The target was an HTH deoR-type domain-containing protein from the Parcubacteria group.

Target sequence: MGGKELVELTNKVYKQTLLFPKKEPLRYKIRETADEILKNVVEWESLNKKDLLFEIEKNLQIIKAFFNVVKWQNWVSYFDILRIELEYDKVRDYYKEQAIEKKPAFAKATAGRKKKVVKKPLNLRKKKILDILKQREKVQVGDIKEIMGRVSKRTIRRDFDDLLKQNLVERLGQSNSTYYVLTNTRTEV

Starting binder sequence: GFTVEEVVEMLRILFYLDLTLPEDDPNMPIVKRLIKKVESMFMEARREYIKSNPELREAYGLQ

Backbone model:
């Protein structure tokens, strides 16, 4: 994942935003954010500074929020915007992996807790929940909320309900506490 | 049937596979075929959602 691929993605953003209504301000805000992401990626390749990774993550969140507005405006194809959003999610995954590999040696002891657990899934909250369950034998909704941070408990409960329907997790509970485990944990008996 | 949320989630999964799998992966033809089917399901579900919500119909119809 590099600057050339980001130039192509940025060009897709320019083409899509050209189709927006005349004088629509969001066209320029999206283009500015896409340009900033491209700039930060190019600079990170040269300078490898940790604060550039933070700026990349920040602007990826901002542009994703703008795309969520665009999807419902009927200005452009929902599918084209969703595809562009997922290309930016791939960028986010790549630079999250780079942040883990580029940690200074002094930070090894402090790098440990929540951030180590979250390595793989993006936008697929269910995959992230399954990864957490692989590292912990059982969890409550509150444990997932604490690890993921930006997701409401209601959303997490919905994700667990979906995983239950797919037989990927099982619900355990006796008193007032409900726990979730991976289905494979029970089949080894 | 599927809810709009379920259809969107299916699209995300299929588009991610289309983005990440090699072009010559033996599963790419079925992935692309499923994309077309799920896109059609999304368009139908979105149309029904917009029709059922007068505020959304007014916003899209009066623009």
């Amino acid at each position: 994942m590099g600057g050339k691929e980001l130039v192509e993605l940025t060009n897709k953003v320019y083409k899509q935003t050209l189709l927006f209504p005349k004088k629509e301000p969001l066209r320029y805000k999206i283009r500015e954010t896409a340009d900033e992401i491209l700039k930060n990626v190019v600079e990170w390749e040269s300078l490898n500074k940790k604060d550039l990774l933070f700026e990349i993550e920040k602007n990826l969140q901002i542009i994703k929020a703008f795309f969520n507005v665009v999807k419902w405006q009927n200005w452009v194809s929902y599918f084209d915007i969703l595809r562009i959003e997922l290309e930016y999610d791939k960028v986010r995954d790549y630079y999250k992996e780079q942040a883990i590999e580029k940690k200074p040696a002094f930070a090894k002891a402090t790098a440990g807790r929540k951030k180590k657990v979250v390595k793989k899934p993006l936008n697929l909250r269910k995959k992230k929940i399954l990864d957490i369950l692989k590292q912990r034998e059982k969890v409550q909704v509150g444990d997932i909320k604490e690890i993921m941070g930006r997701v409401s408990k209601r959303t997490i409960r919905r994700d667990f309900d979906d995983l239950l329907k797919q037989n990927l997790v099982e619900r355990l509970g006796q008193s007032n506490s409900t726990y979730y485990v991976l289905t494979n944990t029970r089949t080894e008996v | 049937g599927f809810t709009v949320e379920e259809v969107v989630e299916m699209l995300r999964i299929l588009f991610y596979l289309d983005l990440t799998l090699p072009e010559d992966d033996p599963n790419m033809p079925i992935v692309k075929r499923l994309i077309k089917k799920v896109e059609s399901m999304f368009m139908e579900a979105r149309r029904e959602y917009i029709k059922s919500n007068p505020e959304l119909r007014e916003a899209y119809g009066l623009q």

None of these binders was made or tested, so all structures and binding effects are computed predictions.

## Trial 1

Were the binder to take on Glu9Trp + Gly61Phe, the predicted result would be improved binding. Position 9, in the first helix, had no persistent target contact as either glutamate or tryptophan. In the binder's terminal loop, Gly61 had also lacked one, whereas Phe61 brushed target Gln73, Asn74 and Trp75. The binder also shifted on the target. Such light contacts did not clearly explain the gain, and neither replacement could be credited alone. The variant became the current lead.

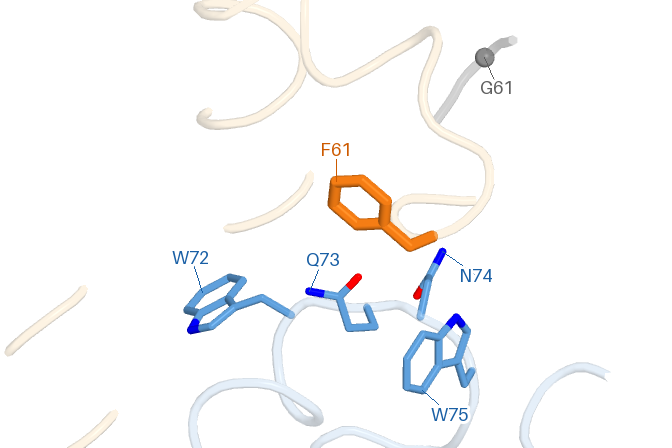
Gly61Phe near target Trp72, Gln73, Asn74 and Trp75, with the old binder overlaid on the new pose and, as in all close-ups, old residues gray, new ones orange and target residues blue. In every panel, a dashed line is a polar contact in that particular model; a bond that most other predictions lack is treated as absent in the text.

## Trial 2

When Val8Phe + Phe15Tyr + Phe61Thr was modeled, the complex was destabilized. In the first helix, Phe8 rested against target Tyr78, which valine had only grazed, and binder Leu11 gained contact with target Leu82. Tyr15 kept the contacts of Phe15 with target Phe79, Leu82, Arg83 and Leu86, while Thr61 lost the light loop contacts. A hydroxyl may have been costly in the largely nonpolar patch around position 15, but this was not tested separately. The current lead was retained.

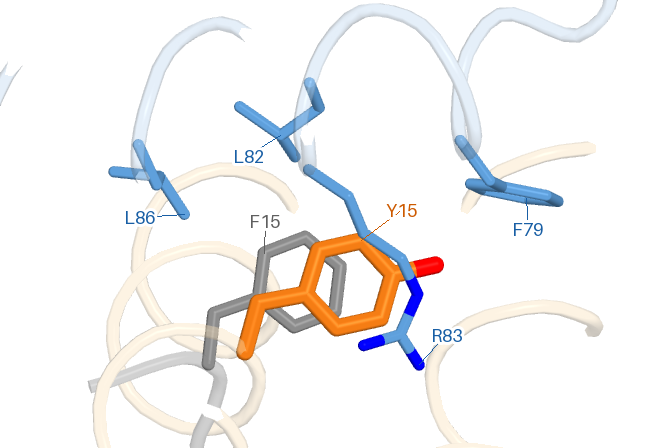
Phe15Tyr among target Phe79, Leu82, Arg83 and Leu86, with the old binder overlaid on the new pose.

## Trial 3

Asp18Arg + Phe61Leu was predicted to weaken binding greatly. The variant could not be placed reliably on the target, so its contacts were unknown. Asp18, in the first helix, had formed a salt bridge with target Arg83, and arginine would turn that attraction into repulsion. This seemed a likelier cause than altering the marginal contacts of Phe61. Both replacements were discarded.

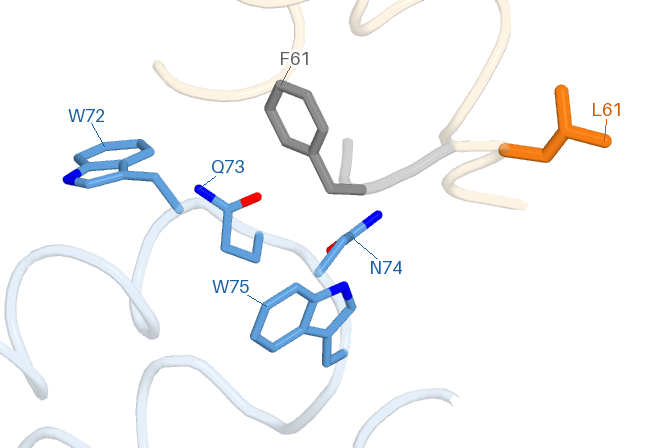
Phe61Leu near target Trp72, Gln73, Asn74 and Trp75, with the variant overlaid on the earlier design's pose.

## Trial 4

Compared with the current lead, the binder carrying Leu19Phe + Phe61Met showed a large loss of predicted affinity. No dependable binding position emerged. Leu19, in the first helix, had lain against target Glu87, where a larger, rigid ring may not have fitted. An effect of methionine in the loop could not be excluded, and neither replacement was kept.

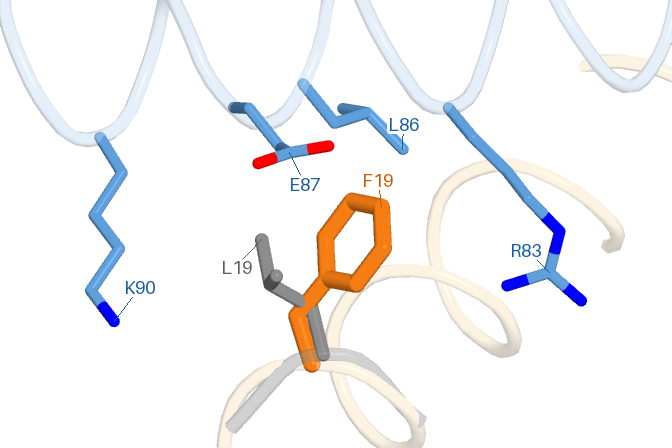
Leu19Phe near target Arg83, Leu86, Glu87 and Lys90, with the variant overlaid on the earlier design's pose.

## Trial 5

With the current lead as the baseline, Tyr16Glu + Asp18Tyr + Phe42Ile sharply lowered predicted affinity. The arrangement of the complex was again uncertain. Binder Tyr16 had only skimmed target Leu86 and Lys90, but the other positions had firmer roles. Tyrosine at 18 removed the charge that paired with target Arg83, and isoleucine at 42, in the second helix, removed a ring that had nestled against target Tyr78 and Phe79. Either loss could have mattered, and the variant was dropped.

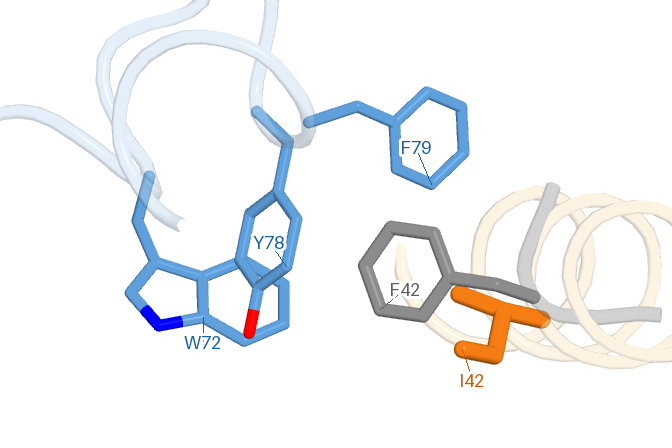
Phe42Ile near target Trp72, Tyr78 and Phe79, with the variant overlaid on the earlier design's pose.

## Trial 6

Had the binder adopted Tyr60Phe + Phe61Leu, little change in binding would have been expected. In the third helix, Tyr60 had lightly touched target Gln73 and Trp75, whereas Phe60 lay against target Trp72. Leu61 made no lasting contact, so a small gain and a small loss may have offset each other. The tolerance of Leu61 here also pointed to Asp18Arg as the main liability in trial 3. The current lead was unchanged.

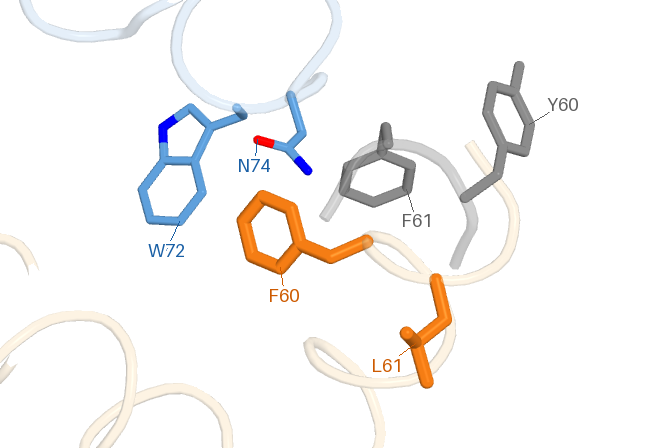
Tyr60Phe + Phe61Leu near target Trp72 and Asn74, with the old binder overlaid on the new pose.

## Trial 7

Modeling Val8Ile + Leu11Gln + Phe61Lys strongly destabilized the complex. The variant had no well-defined place on the target. Binder Leu11 had packed against target Phe79, and a polar amide would be a poor substitute beside that ring. Val8 and Phe61 had made only glancing contacts, which made Leu11Gln the most plausible cause, although it was not isolated. None of the replacements was carried forward.

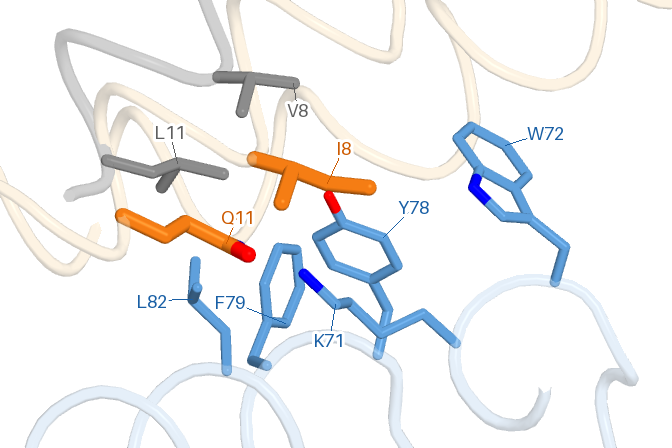
Leu11Gln + Val8Ile near target Lys71, Trp72, Tyr78, Phe79 and Leu82, with the variant overlaid on the earlier design's pose.

## Trial 8

Phe61Ile + Gln63Ser was predicted to leave binding essentially unchanged. Ile61 gave up the light contacts of phenylalanine, and Ser63 lost the hydrogen bond between the backbone of binder Gln63 and target Asn74. These terminal loop interactions therefore appeared to contribute little in this design. The current lead was retained.

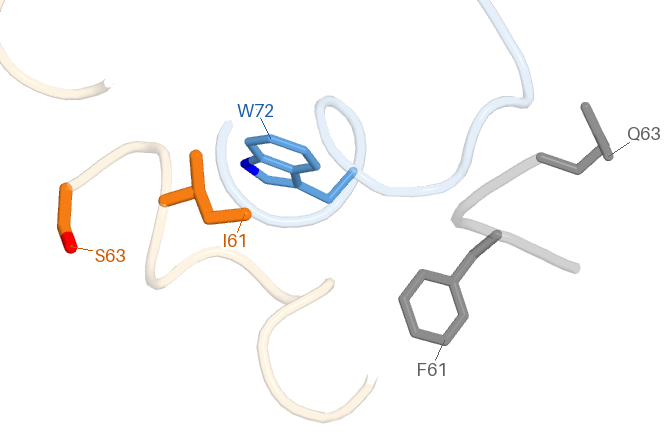
Phe61Ile + Gln63Ser near target Trp72, with the old binder overlaid on the new pose.

## Trial 9

Relative to the current lead, the binder carrying Tyr16Arg + Thr20Asp gained predicted affinity. Both positions lay in the first helix. Where Tyr16 had grazed target Leu86 and Lys90, Arg16 lay along Lys90 and formed a salt bridge with target Asp93. Thr20 had lacked a stable contact, but Asp20 formed a salt bridge with Lys90. Binder Leu11 also gained contact with target Leu82.

The new residues thus complemented neighboring positive and negative charges on the target, which probably accounted for the gain, although their shares could not be separated. This variant became the current lead.

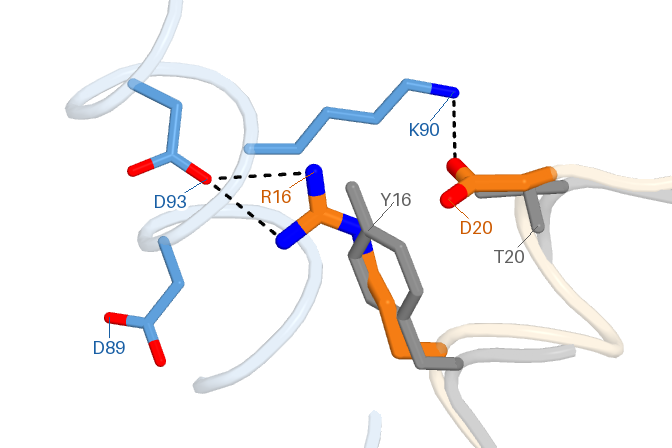
Tyr16Arg + Thr20Asp beside target Asp89, Lys90 and Asp93.

## Trial 10

Taking the current lead as the baseline, Met43Phe + Tyr49Ala + Phe61Gly raised predicted affinity. In the second helix, Phe43 contacted target Phe79 as methionine had, now ring against ring, while position 49 had no persistent target contact before or after. Phe61 had only brushed target Asn74. The backbone of the restored Gly61 formed hydrogen bonds with Asn74 and with the backbone of target Trp72. Binder Val8 settled against target Tyr78, and Leu11 lost its contact with target Leu82.

Aromatic packing or a closer backbone approach could have helped. Glycine alone did not guarantee those bonds, since the starting Gly61 had lacked them. All three replacements were carried into the current lead.

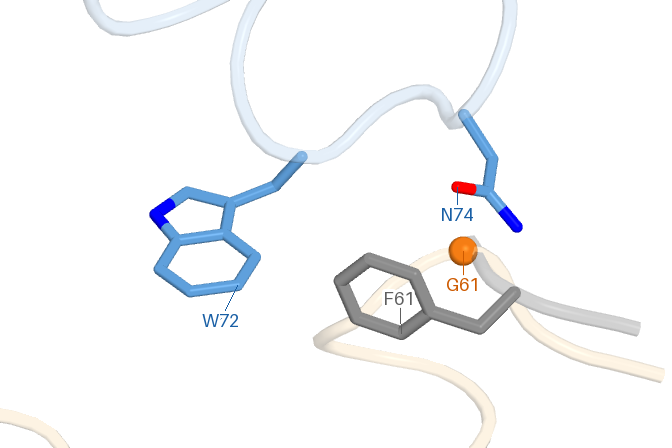
Phe61Gly beside target Trp72 and Asn74.

## Trial 11

Were the binder to acquire Val8Asp + Tyr60Lys, a large loss of binding would be expected. Asp8 exchanged nonpolar packing on target Tyr78 for a hydrogen bond to it. Lys60 still lay against target Trp72, as Tyr60 had in the current lead, and binder Val4 also reached Trp72. However, binder Arg12 lost its salt bridge with target Asp89, and Gly61 lost its bond to target Asn74. Placing charges against aromatic surfaces may have cost more than the new contacts returned. The variant was discarded.

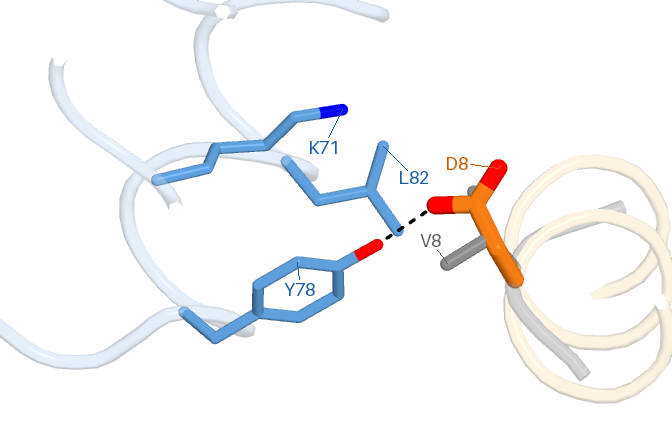
Val8Asp near target Lys71, Tyr78 and Leu82, with the old binder overlaid on the new pose.

## Trial 12

When Trp9Ala + Lys37Ile was modeled, the complex was largely unaffected. Neither position 9 in the first helix nor position 37 in the second held a steady target contact with either side chain. The tryptophan introduced in trial 1 thus appeared dispensable at this stage, but it remained because the current lead was kept.

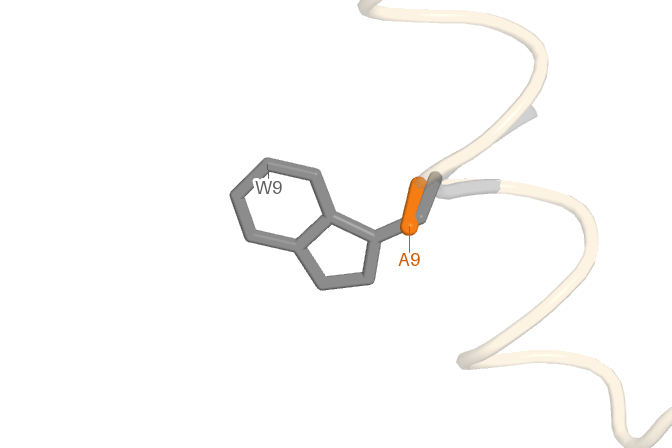
Trp9Ala, with no target residue close enough to be drawn.

## Trial 13

Glu39Arg + Phe42Leu + Gly61Met was predicted to weaken binding severely. No trustworthy structure of the complex was obtained. Binder Glu39 had rested on target Phe79, Phe42 had spanned target Trp72, Tyr78 and Phe79, and Gly61 had bonded through its backbone to target Trp72 and Asn74. As in trial 5, losing the ring at 42 accompanied a large decline, but the other replacements could also have contributed. None was kept.

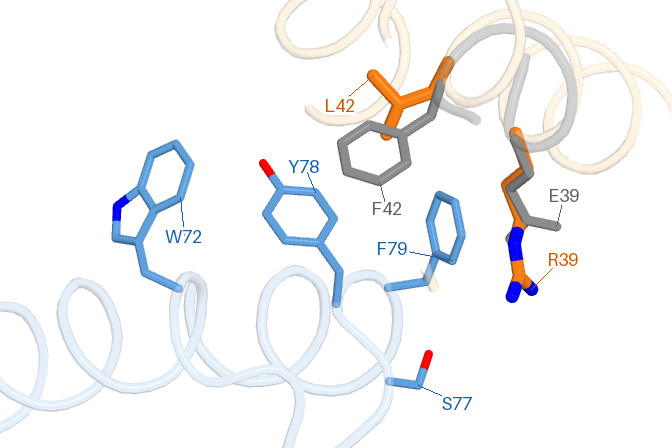
Phe42Leu + Glu39Arg near target Trp72, Ser77, Tyr78 and Phe79.

## Trial 14

In comparison with the current lead, the binder carrying Arg12Ile + Gly61Val showed much lower predicted affinity. In the first helix, Ile12 preserved packing on target Leu82 but lost the salt bridges of arginine with target Glu85 and Asp89. Removing a positive charge near target Lys64 and Lys71 evidently did not compensate for the changes. Val61 lost the backbone hydrogen bonds of glycine, binder Arg16 no longer packed against target Lys90, and Phe42 parted from target Trp72. Either replacement could have driven the decline, and both were discarded.

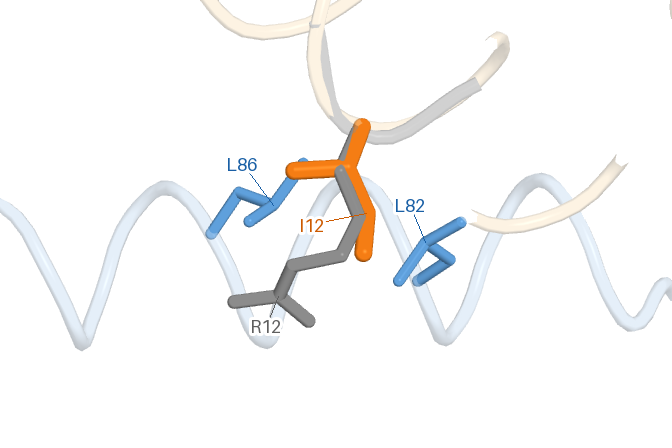
Arg12Ile near target Leu82 and Leu86, with the old binder overlaid on the new pose.

## Trial 15

Against the current lead, Lys37Ile + Ile50Val + Ser52Gln kept predicted affinity near baseline. All three positions lay in the second helix and lacked sustained target contacts before and after replacement, consistent with the neutral result. The current lead was retained.

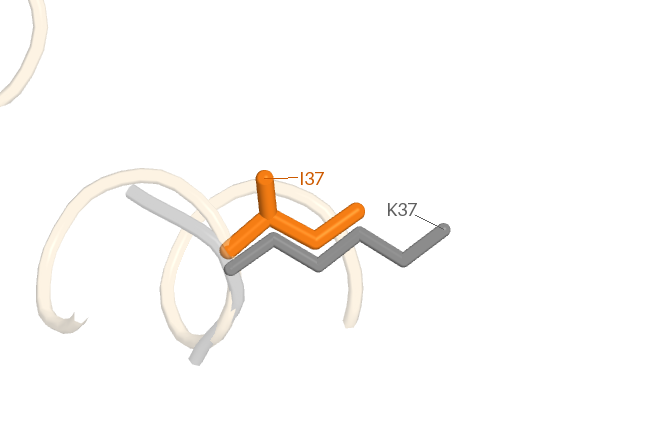
Lys37Ile, with no target residue close enough to be drawn.

## Final design and interface preferences

The best design was that of trial 10, which differed from the start by Glu9Trp + Tyr16Arg + Thr20Asp + Met43Phe + Tyr49Ala. It was predicted to bind far better than the starting binder, and its interface was modeled with confidence.

Final binder sequence: GFTVEEVVWMLRILFRLDLDLPEDDPNMPIVKRLIKKVESMFFEARREAIKSNPELREAYGLQ

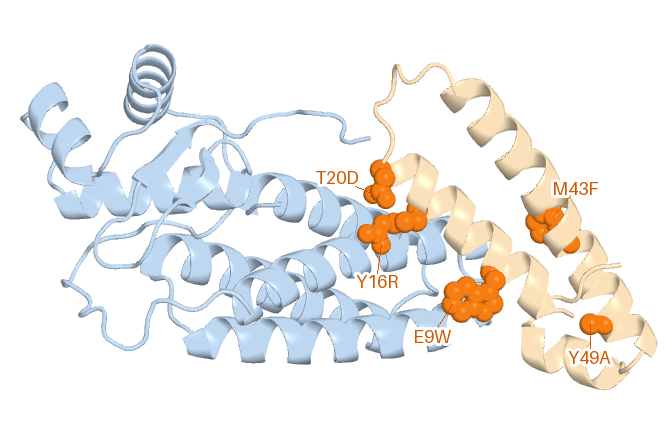
The final complex, with the target pale blue, the binder pale orange and side chains that differ from the start shown as orange spheres.

The predictions favored a nonpolar center built around target Phe79, covered by binder Leu11, Phe15, Phe42 and Phe43, with Glu39 alongside. Phe15 and Leu19 extended this packing toward target Leu86, while Val8, Phe42 and Tyr60 covered target Tyr78 and Trp72. Along the first helix, they favored matched charges: Arg12 for target Glu85 and Asp89, Arg16 for Asp93, Asp18 for Arg83, and Asp20 for Lys90. In the final design, glycine at 61 suited backbone bonding to target Trp72 and Asn74, whereas positions 9, 37, 50 and 52 appeared tolerant of change.

Because replacements were always combined, the features to avoid remained inferences. The predictions disfavored variants that removed the charge at binder position 12, removed or reversed it at 18, lost the ring at 42, put phenylalanine at 19, or introduced polar or charged groups at 8, 11, 15 or 60, against the target's aromatic surface.